A helical minibinder against RusA

The starting design is a 92-residue minibinder that lays its first and third helices against a largely helical face of the target, the crossover junction endodeoxyribonuclease RusA from Alphaproteobacteria.

Target sequence: MKTIVMPFPPSSLSGHAKGHWRAKAAETRQWRDHAWMAALEAGARKARLGDGDIVLRVRFVPPNHRSDRTNFPNRMKPIFDGIADALKVNDRRFLPKYEFAESEKPGRVEITIGALA

Starting design: SLEFAKNIEEAFNEKIKEFEGELKALLKHMKKNPPSKEDEAAAKKLKKNIKLYKKEVKKLLKEFHKYAKQEDEAGMRAVMKEHKSLFAFVVQ

Structure prediction before any mutation:
């Protein structure tokens, strides 16, 4: 399966922003469906995953250095949901391992499934 | 190429069926309860979004078929990459 590449997730995907729940729900669905399509592009329906934990190597390439790196994982839930949809698995099987790269313009997040390369 | 194209087509058909199921459930709820303005707006928006999604899926699969006949998997992947942001807008 190829590496899944997504635009860098915005801070609006994290936290518990009240007063904007409909806008947040729409954005969350949008990122979930985008991740679902990116995973299909990467070959998710050809994957042979077995029954155990699914290791997800998540490499953050932020567009700048303004945000705290420890906040980046909090933005990933919609993306993981979309990947789980594409793989036809429960996301409880996901074991994410996070890596933090230097910034690039435009930013991205890279998700690689399986054993260490 | 043809197996990849089949897998992608099946995935999009499953997603469309999911959206249609959501609309059906909402319409059923509205028949059993006096519909609110929010329910009516949500049903109208979801109906429009399903139509747009189907239209964009047809367009994507047509390009897929073109590249699948050429056995060009790189071209097929490029088509999906090009359409990712459009689907995000359509579903919104």
């Amino acid at each position: 399966m190829k590496t899944i590449v997504m635009p860098f997730p915005p801070s609006s995907l994290s936290g518990h922003a009240k007063g904007h729940w409909r806008a947040k729900a729409a954005e969350t669905r949008q990122w979930r469906d985008h991740a679902w399509m990116a995973a299909l592009e990467a070959g998710a329906r050809k994957a042979r995953l077995g029954d155990g934990d699914i290791v997800l190597r998540v490499r953050f390439v932020p567009p700048n250095h303004r945000s705290d790196r420890t906040n980046f994982p909090n933005r990933m839930k919609p993306i993981f949901d979309g990947i789980a949809d594409a793989l036809k698995v429960n996301d409880r099987r996901f074991l994410p391992k996070y890596e933090f790269a230097e910034s690039e313009k435009p930013g991205r997040v890279e998700i690689t499934i399986g054993a260490l390369a | 190429s043809l197996e990849f194209a089949k897998n992608i087509e099946e995935a999009f058909n499953e997603k469309i069926k999911e959206f249609e199921g959501e609309l059906k459930a909402l319409l059923k709820h509205m028949k059993k309860n006096p519909p609110s303005k929010e329910d009516e707006a949500a049903a109208k928006k979801l109906k429009k979004n399903i139509k747009l999604y189907k239209k964009e899926v047809k367009k994507l699969l047509k390009e897929f078929h073109k590249y699948a006949k050429q056995e060009d998997e790189a071209g097929m992947r490029a088509v999906m990459k090009e359409h990712k942001s459009l689907f995000a807008f359509v579903v919104q």

Binder Ile8, Ala11, Phe12, Met80 and Phe87 cover a hydrophobic patch formed by target Trp36, Met37 and Leu40, with salt bridges around it. All structures here, and all gains, losses and ties, are computed estimates rather than measurements. Each mutant is made from the incumbent, the best binder so far.

1. The replacement p.Arg77Leu removes an arginine that hydrogen-bonds to the backbone of target Glu41 but lies near the like charges of target Lys2 and Lys46. The mutant is predicted to bind worse and is dropped. No reliable pose emerges; the hydrogen bond may be worth more than relief from repulsion.

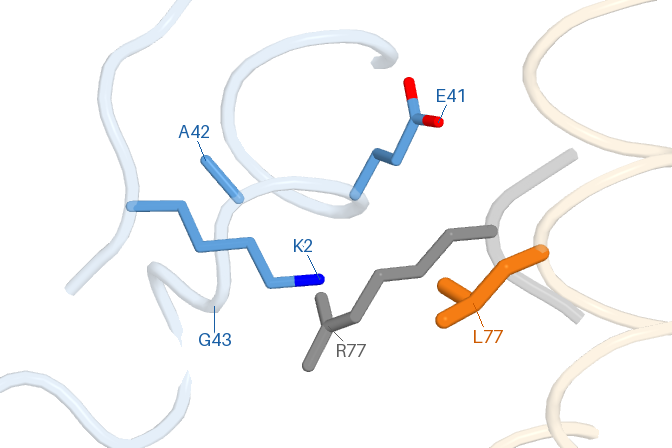
The p.Arg77Leu site, with the old side chain gray, the new one orange, and target Lys2, Glu41, Ala42 and Gly43 blue. Each close-up shows one of several predicted models, with close polar atoms joined by dashes; the description keeps to bonds found in a majority of the models.

2. Here p.Glu14Gln neutralizes a glutamate bridging to target Arg45 and Lys88, while p.Val91Ala trims a loop residue grazing target Arg29. The pair is computed to be unfavorable and is not kept. Its placement is uncertain. Lost charge pairing is a plausible cause, though neither replacement is tested alone.

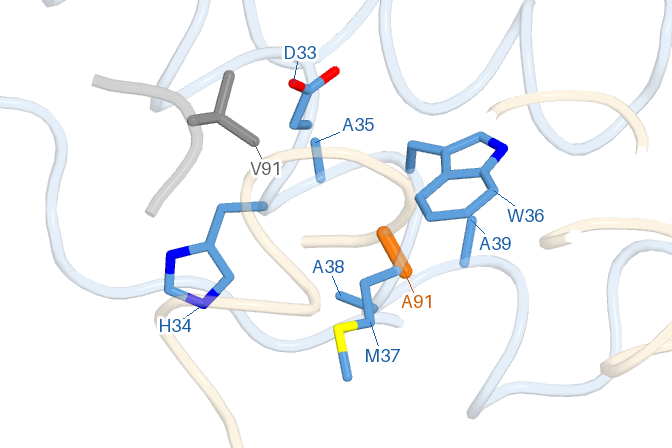
The p.Val91Ala replacement, overlaid on the earlier pose, with target residues Asp33 through Ala39.

3. On helix 3, p.Lys84Glu reverses the charge of a salt-bridge partner of target Glu41. This is predicted to be strongly deleterious, and the incumbent stands. The model cannot settle on a pose, probably because carboxylate would now face carboxylate.

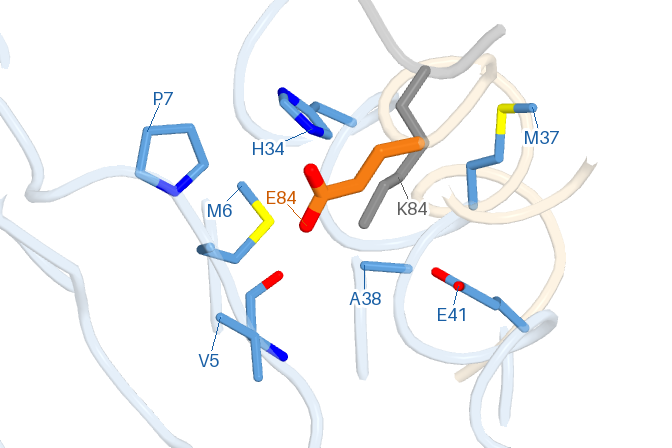
The p.Lys84Glu replacement on the earlier pose, with target His34, Met37, Ala38 and Glu41.

4. The same lysine, paired with target Glu41, changes in p.Lys84Asp, while p.Val91Tyr enlarges the valine near target Arg29. Predicted binding is worse, so both are discarded. The new contacts are unresolved. Repulsion from target Glu41 would again fit, but the tyrosine's share is unknown.

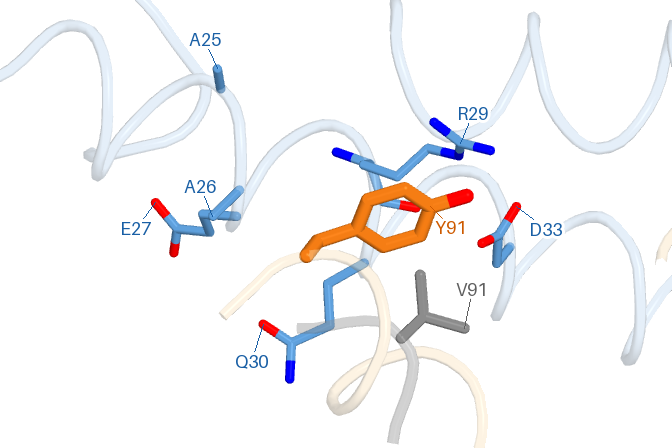
The p.Val91Tyr replacement on the earlier pose, with target Ala26, Arg29, Gln30 and Asp33.

5. Next, p.Phe19Tyr alters a ring that skims target Arg29 and Asp33, and p.Lys81Arg a lysine that just reaches target Glu41. The combination is computed to be favorable and becomes the incumbent. Binder Tyr19 rests against target Arg29 and hydrogen-bonds to target Asp33, while binder Arg81 forms a salt bridge with target Glu41. Both seem to gain useful polar reach, and either could explain the improvement.

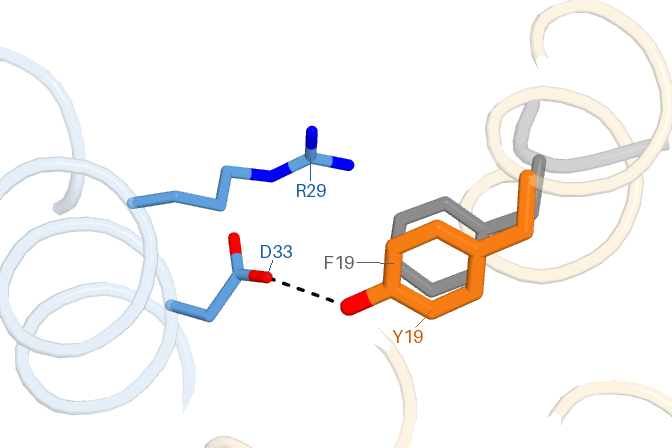
The p.Phe19Tyr replacement beside target Arg29 and Asp33.

6. Aromatics become cations in p.Phe4Arg and p.Tyr19Lys. The first ring lies against target Lys46, and the second engages target Arg29 and Asp33. This mutant is predicted to bind far worse and is set aside. It has no dependable pose; presumably it sacrifices ring packing while bringing positive charge to basic neighbors.

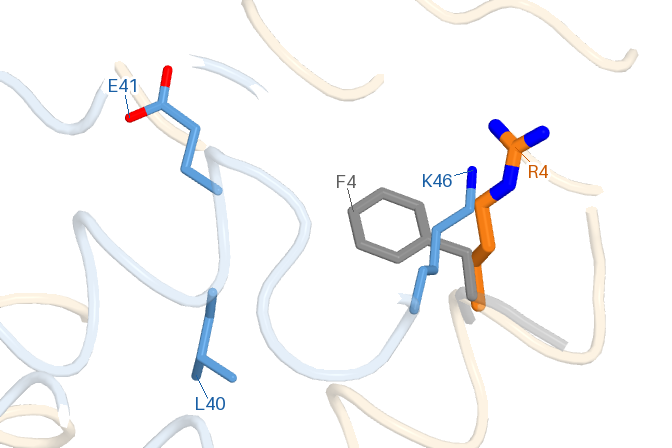
The p.Phe4Arg replacement on the earlier pose, with target Leu40, Glu41 and Lys46.

7. With p.Ala88Gln, a residue brushing target Gln30 grows longer and polar. The effect is predicted to be neutral, and alanine stays. Glutamine makes the same glancing contact, suggesting a peripheral position, although binder Leu86 now meets target Met37.

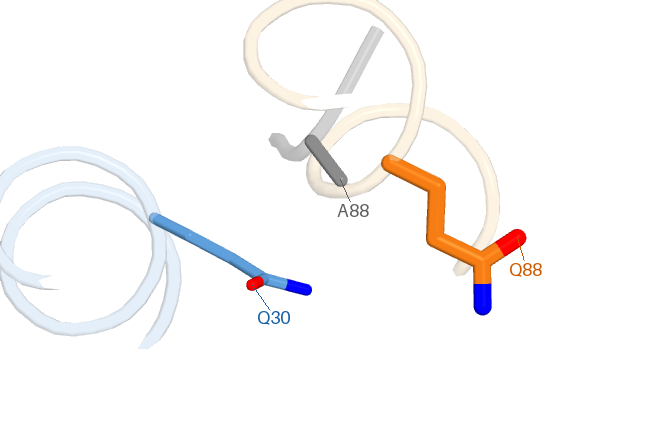
The p.Ala88Gln replacement near target Gln30.

8. The replacement p.Glu18Ala removes a helix 1 carboxylate paired with target Arg29. It is computed to be highly unfavorable, so glutamate is retained. No convincing pose remains, which suggests that binder Glu22, another partner of that arginine, cannot compensate.

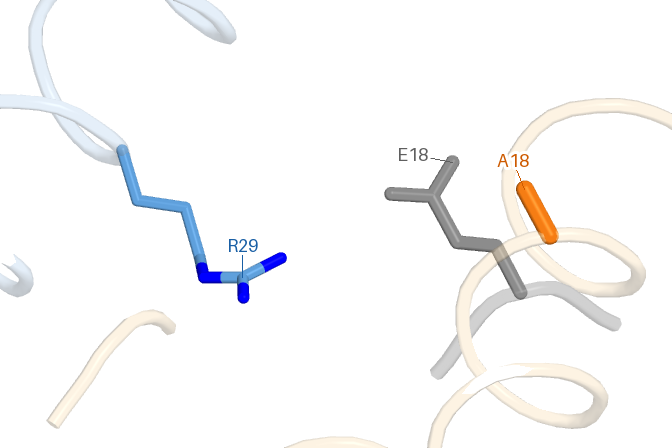
The p.Glu18Ala replacement with target Arg29.

9. In p.Phe4Trp, the ring lying against target Lys46 becomes an indole. This is predicted to be beneficial and is carried forward. Tryptophan keeps that contact, reaches target Gly43 and hydrogen-bonds to the backbone of target Ala44. A broader ring with an NH donor apparently suits this loop. Nearby, binder Ala11 gains contact with target Arg45.

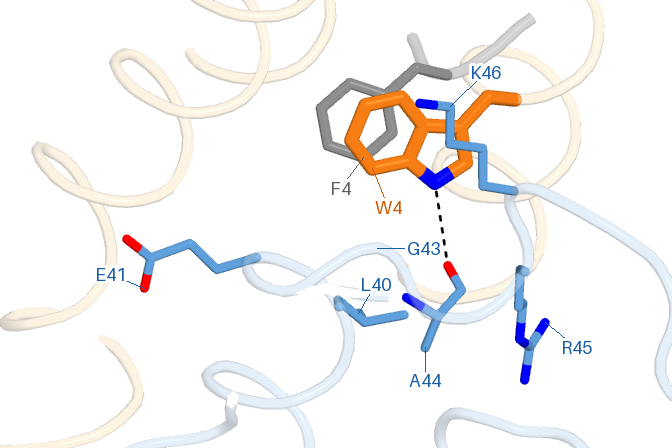
The p.Phe4Trp replacement with target Gly43, Ala44, Arg45 and Lys46.

10. One turn along, p.Asn7Glu changes an amide that touches target Arg45 and hydrogen-bonds to its backbone. Predicted binding is essentially unchanged, and asparagine stays. Glutamate retains the packing but loses the hydrogen bond without forming a salt bridge; general attraction to the basic loop may offset the loss.

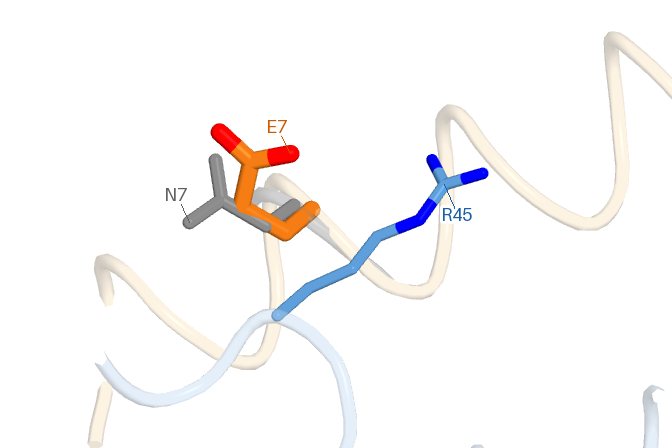
The p.Asn7Glu replacement beside target Arg45.

11. Here p.Glu18Asp shortens a partner of target Arg29, and p.Met80Arg changes the methionine lying across target Met37, Leu40 and Glu41. Together they are predicted to be severely deleterious, and neither is kept. The binder cannot be placed reliably. A salt bridge falling short, a charge on the hydrophobic patch, or both could be responsible.

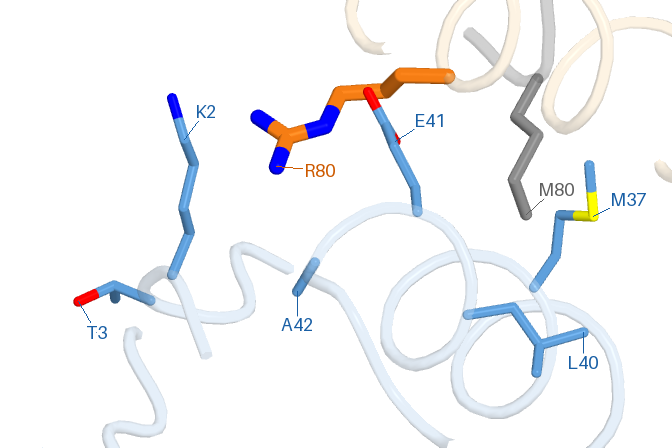
The p.Met80Arg replacement on the earlier pose, with target Met37, Leu40 and Glu41.

12. The replacement p.Phe89Ile affects a helix 3 residue with no persistent target contact. The mutant is predicted to bind better and takes over as incumbent. Isoleucine also stays off the target, but binder Leu86, Phe87 and Val91 gain contacts with target Met37, Gln30 and Ala26, respectively, while binder Phe12 leaves target Met37. The helix may settle differently, though the contacts give no direct explanation.

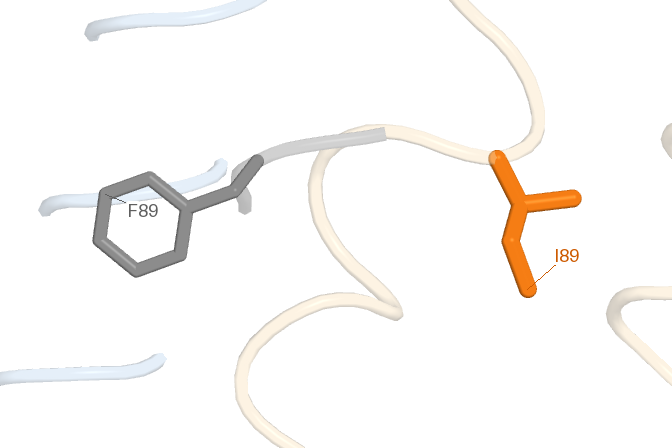
The p.Phe89Ile replacement, with the old binder overlaid on the new pose and no target residue near enough to draw.

13. By now, the lysine changed in p.Lys84Leu only grazes target His34 and Met37. The replacement is computed to be neutral and is not adopted. Leucine and binder Phe12 both pack against target Met37, while binder Asp39 loses a salt bridge to target Arg22. Positive charge seems dispensable here, so the earlier acidic replacements may have suffered mainly from repulsion.

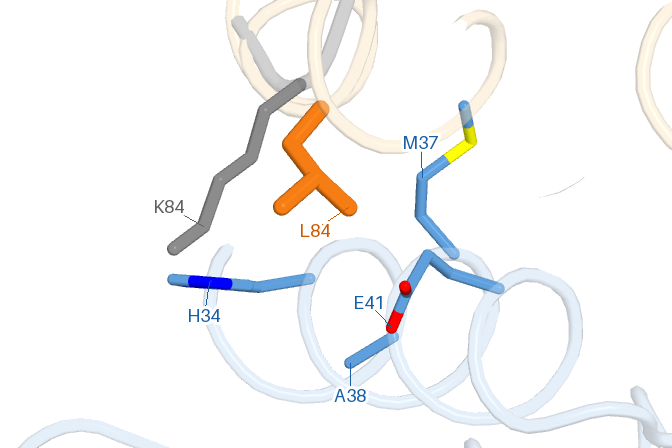
The p.Lys84Leu replacement with target His34, Met37, Ala38 and Glu41.

14. With p.Arg81Leu, an arginine paired with target Glu41 becomes nonpolar. The result is computed to be unfavorable, leaving the incumbent in place. Leucine still touches the glutamate but cannot pair with its charge, the likely cost. Binder Leu86 and Phe87 also lose packing contacts.

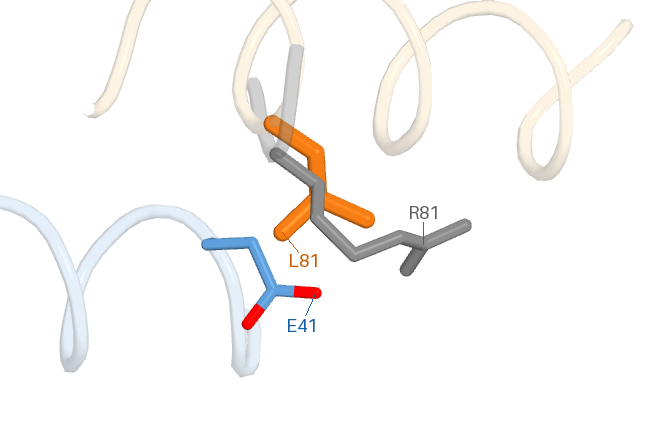
The p.Arg81Leu replacement beside target Glu41.

15. The replacement p.Ala11Ile adds bulk against target Leu40 and Arg45, while p.Arg77Lys alters the arginine bonded to the backbone of target Glu41. This pair is predicted to bind much worse and is dropped. Without a trustworthy pose, crowding by isoleucine and loss of the guanidinium hydrogen bond both remain possible causes.

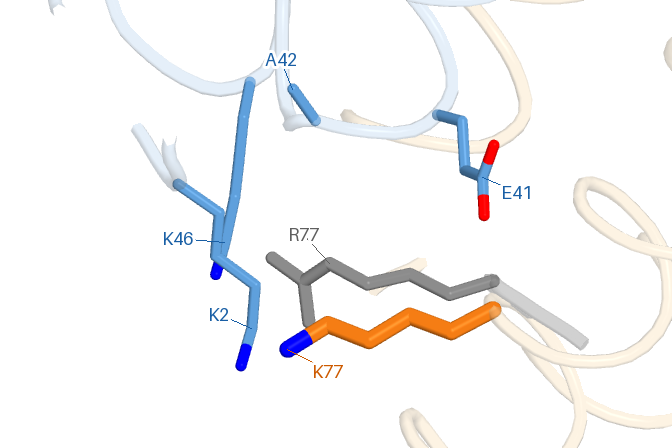
The p.Arg77Lys replacement on the earlier pose, with target Lys2, Glu41, Ala42 and Lys46.

16. In p.Trp4Phe, the indole on target Gly43, Ala44 and Lys46 reverts, and p.Phe87Arg changes a ring against target Gln30, Asp33 and His34. The combination is predicted to be deleterious and is not retained. Binder Phe4 keeps only target Lys46, while binder Arg87 touches target His34 and makes a backbone hydrogen bond with target Gln30. Losing the indole probably contributes, given mutant 9; the arginine's own effect is unknown.

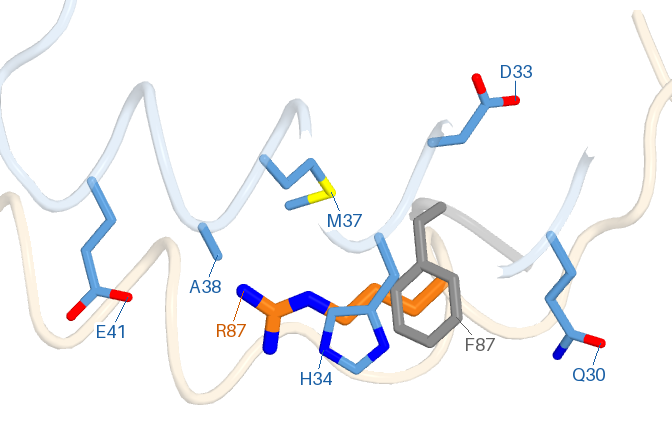
The p.Phe87Arg replacement with target Gln30, Asp33, His34 and Met37.

The best design overall is mutant 12, carrying p.Phe4Trp, p.Phe19Tyr, p.Lys81Arg and p.Phe89Ile. It is predicted to bind far better than the start, with a confidently modelled interface.

Final design: SLEWAKNIEEAFNEKIKEYEGELKALLKHMKKNPPSKEDEAAAKKLKKNIKLYKKEVKKLLKEFHKYAKQEDEAGMRAVMREHKSLFAIVVQ

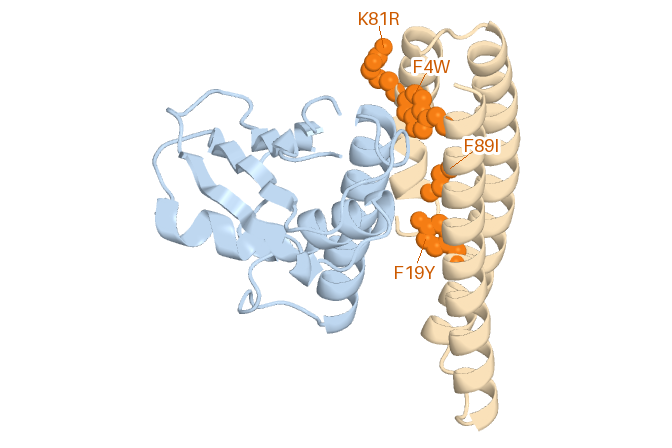
The final complex, with the target pale blue, the binder pale orange and side chains that differ from the start as orange spheres.

The predictions favor a binder that covers target Trp36, Met37 and Leu40 with nonpolar side chains at positions 8, 11, 12, 80 and 86, then matches the surrounding charges. On helix 1, that means glutamate at 18 for target Arg29, probably glutamate at 14 for target Arg45 and Lys88, and tryptophan at 4 for the loop around target Ala44. On helix 3, arginines at 77 and 81 suit the backbone and carboxylate of target Glu41, and isoleucine at 89 seems to help indirectly. Tyrosine at 19 offers a hydrogen bond to target Asp33, though its benefit is never isolated.

The predictions argue against acid at binder position 84, leucine at 77 or 81, and alanine at 18. Cations at 4, 19, 80 or 87 and extra bulk at 11 are also suspect, but that evidence comes only from paired replacements.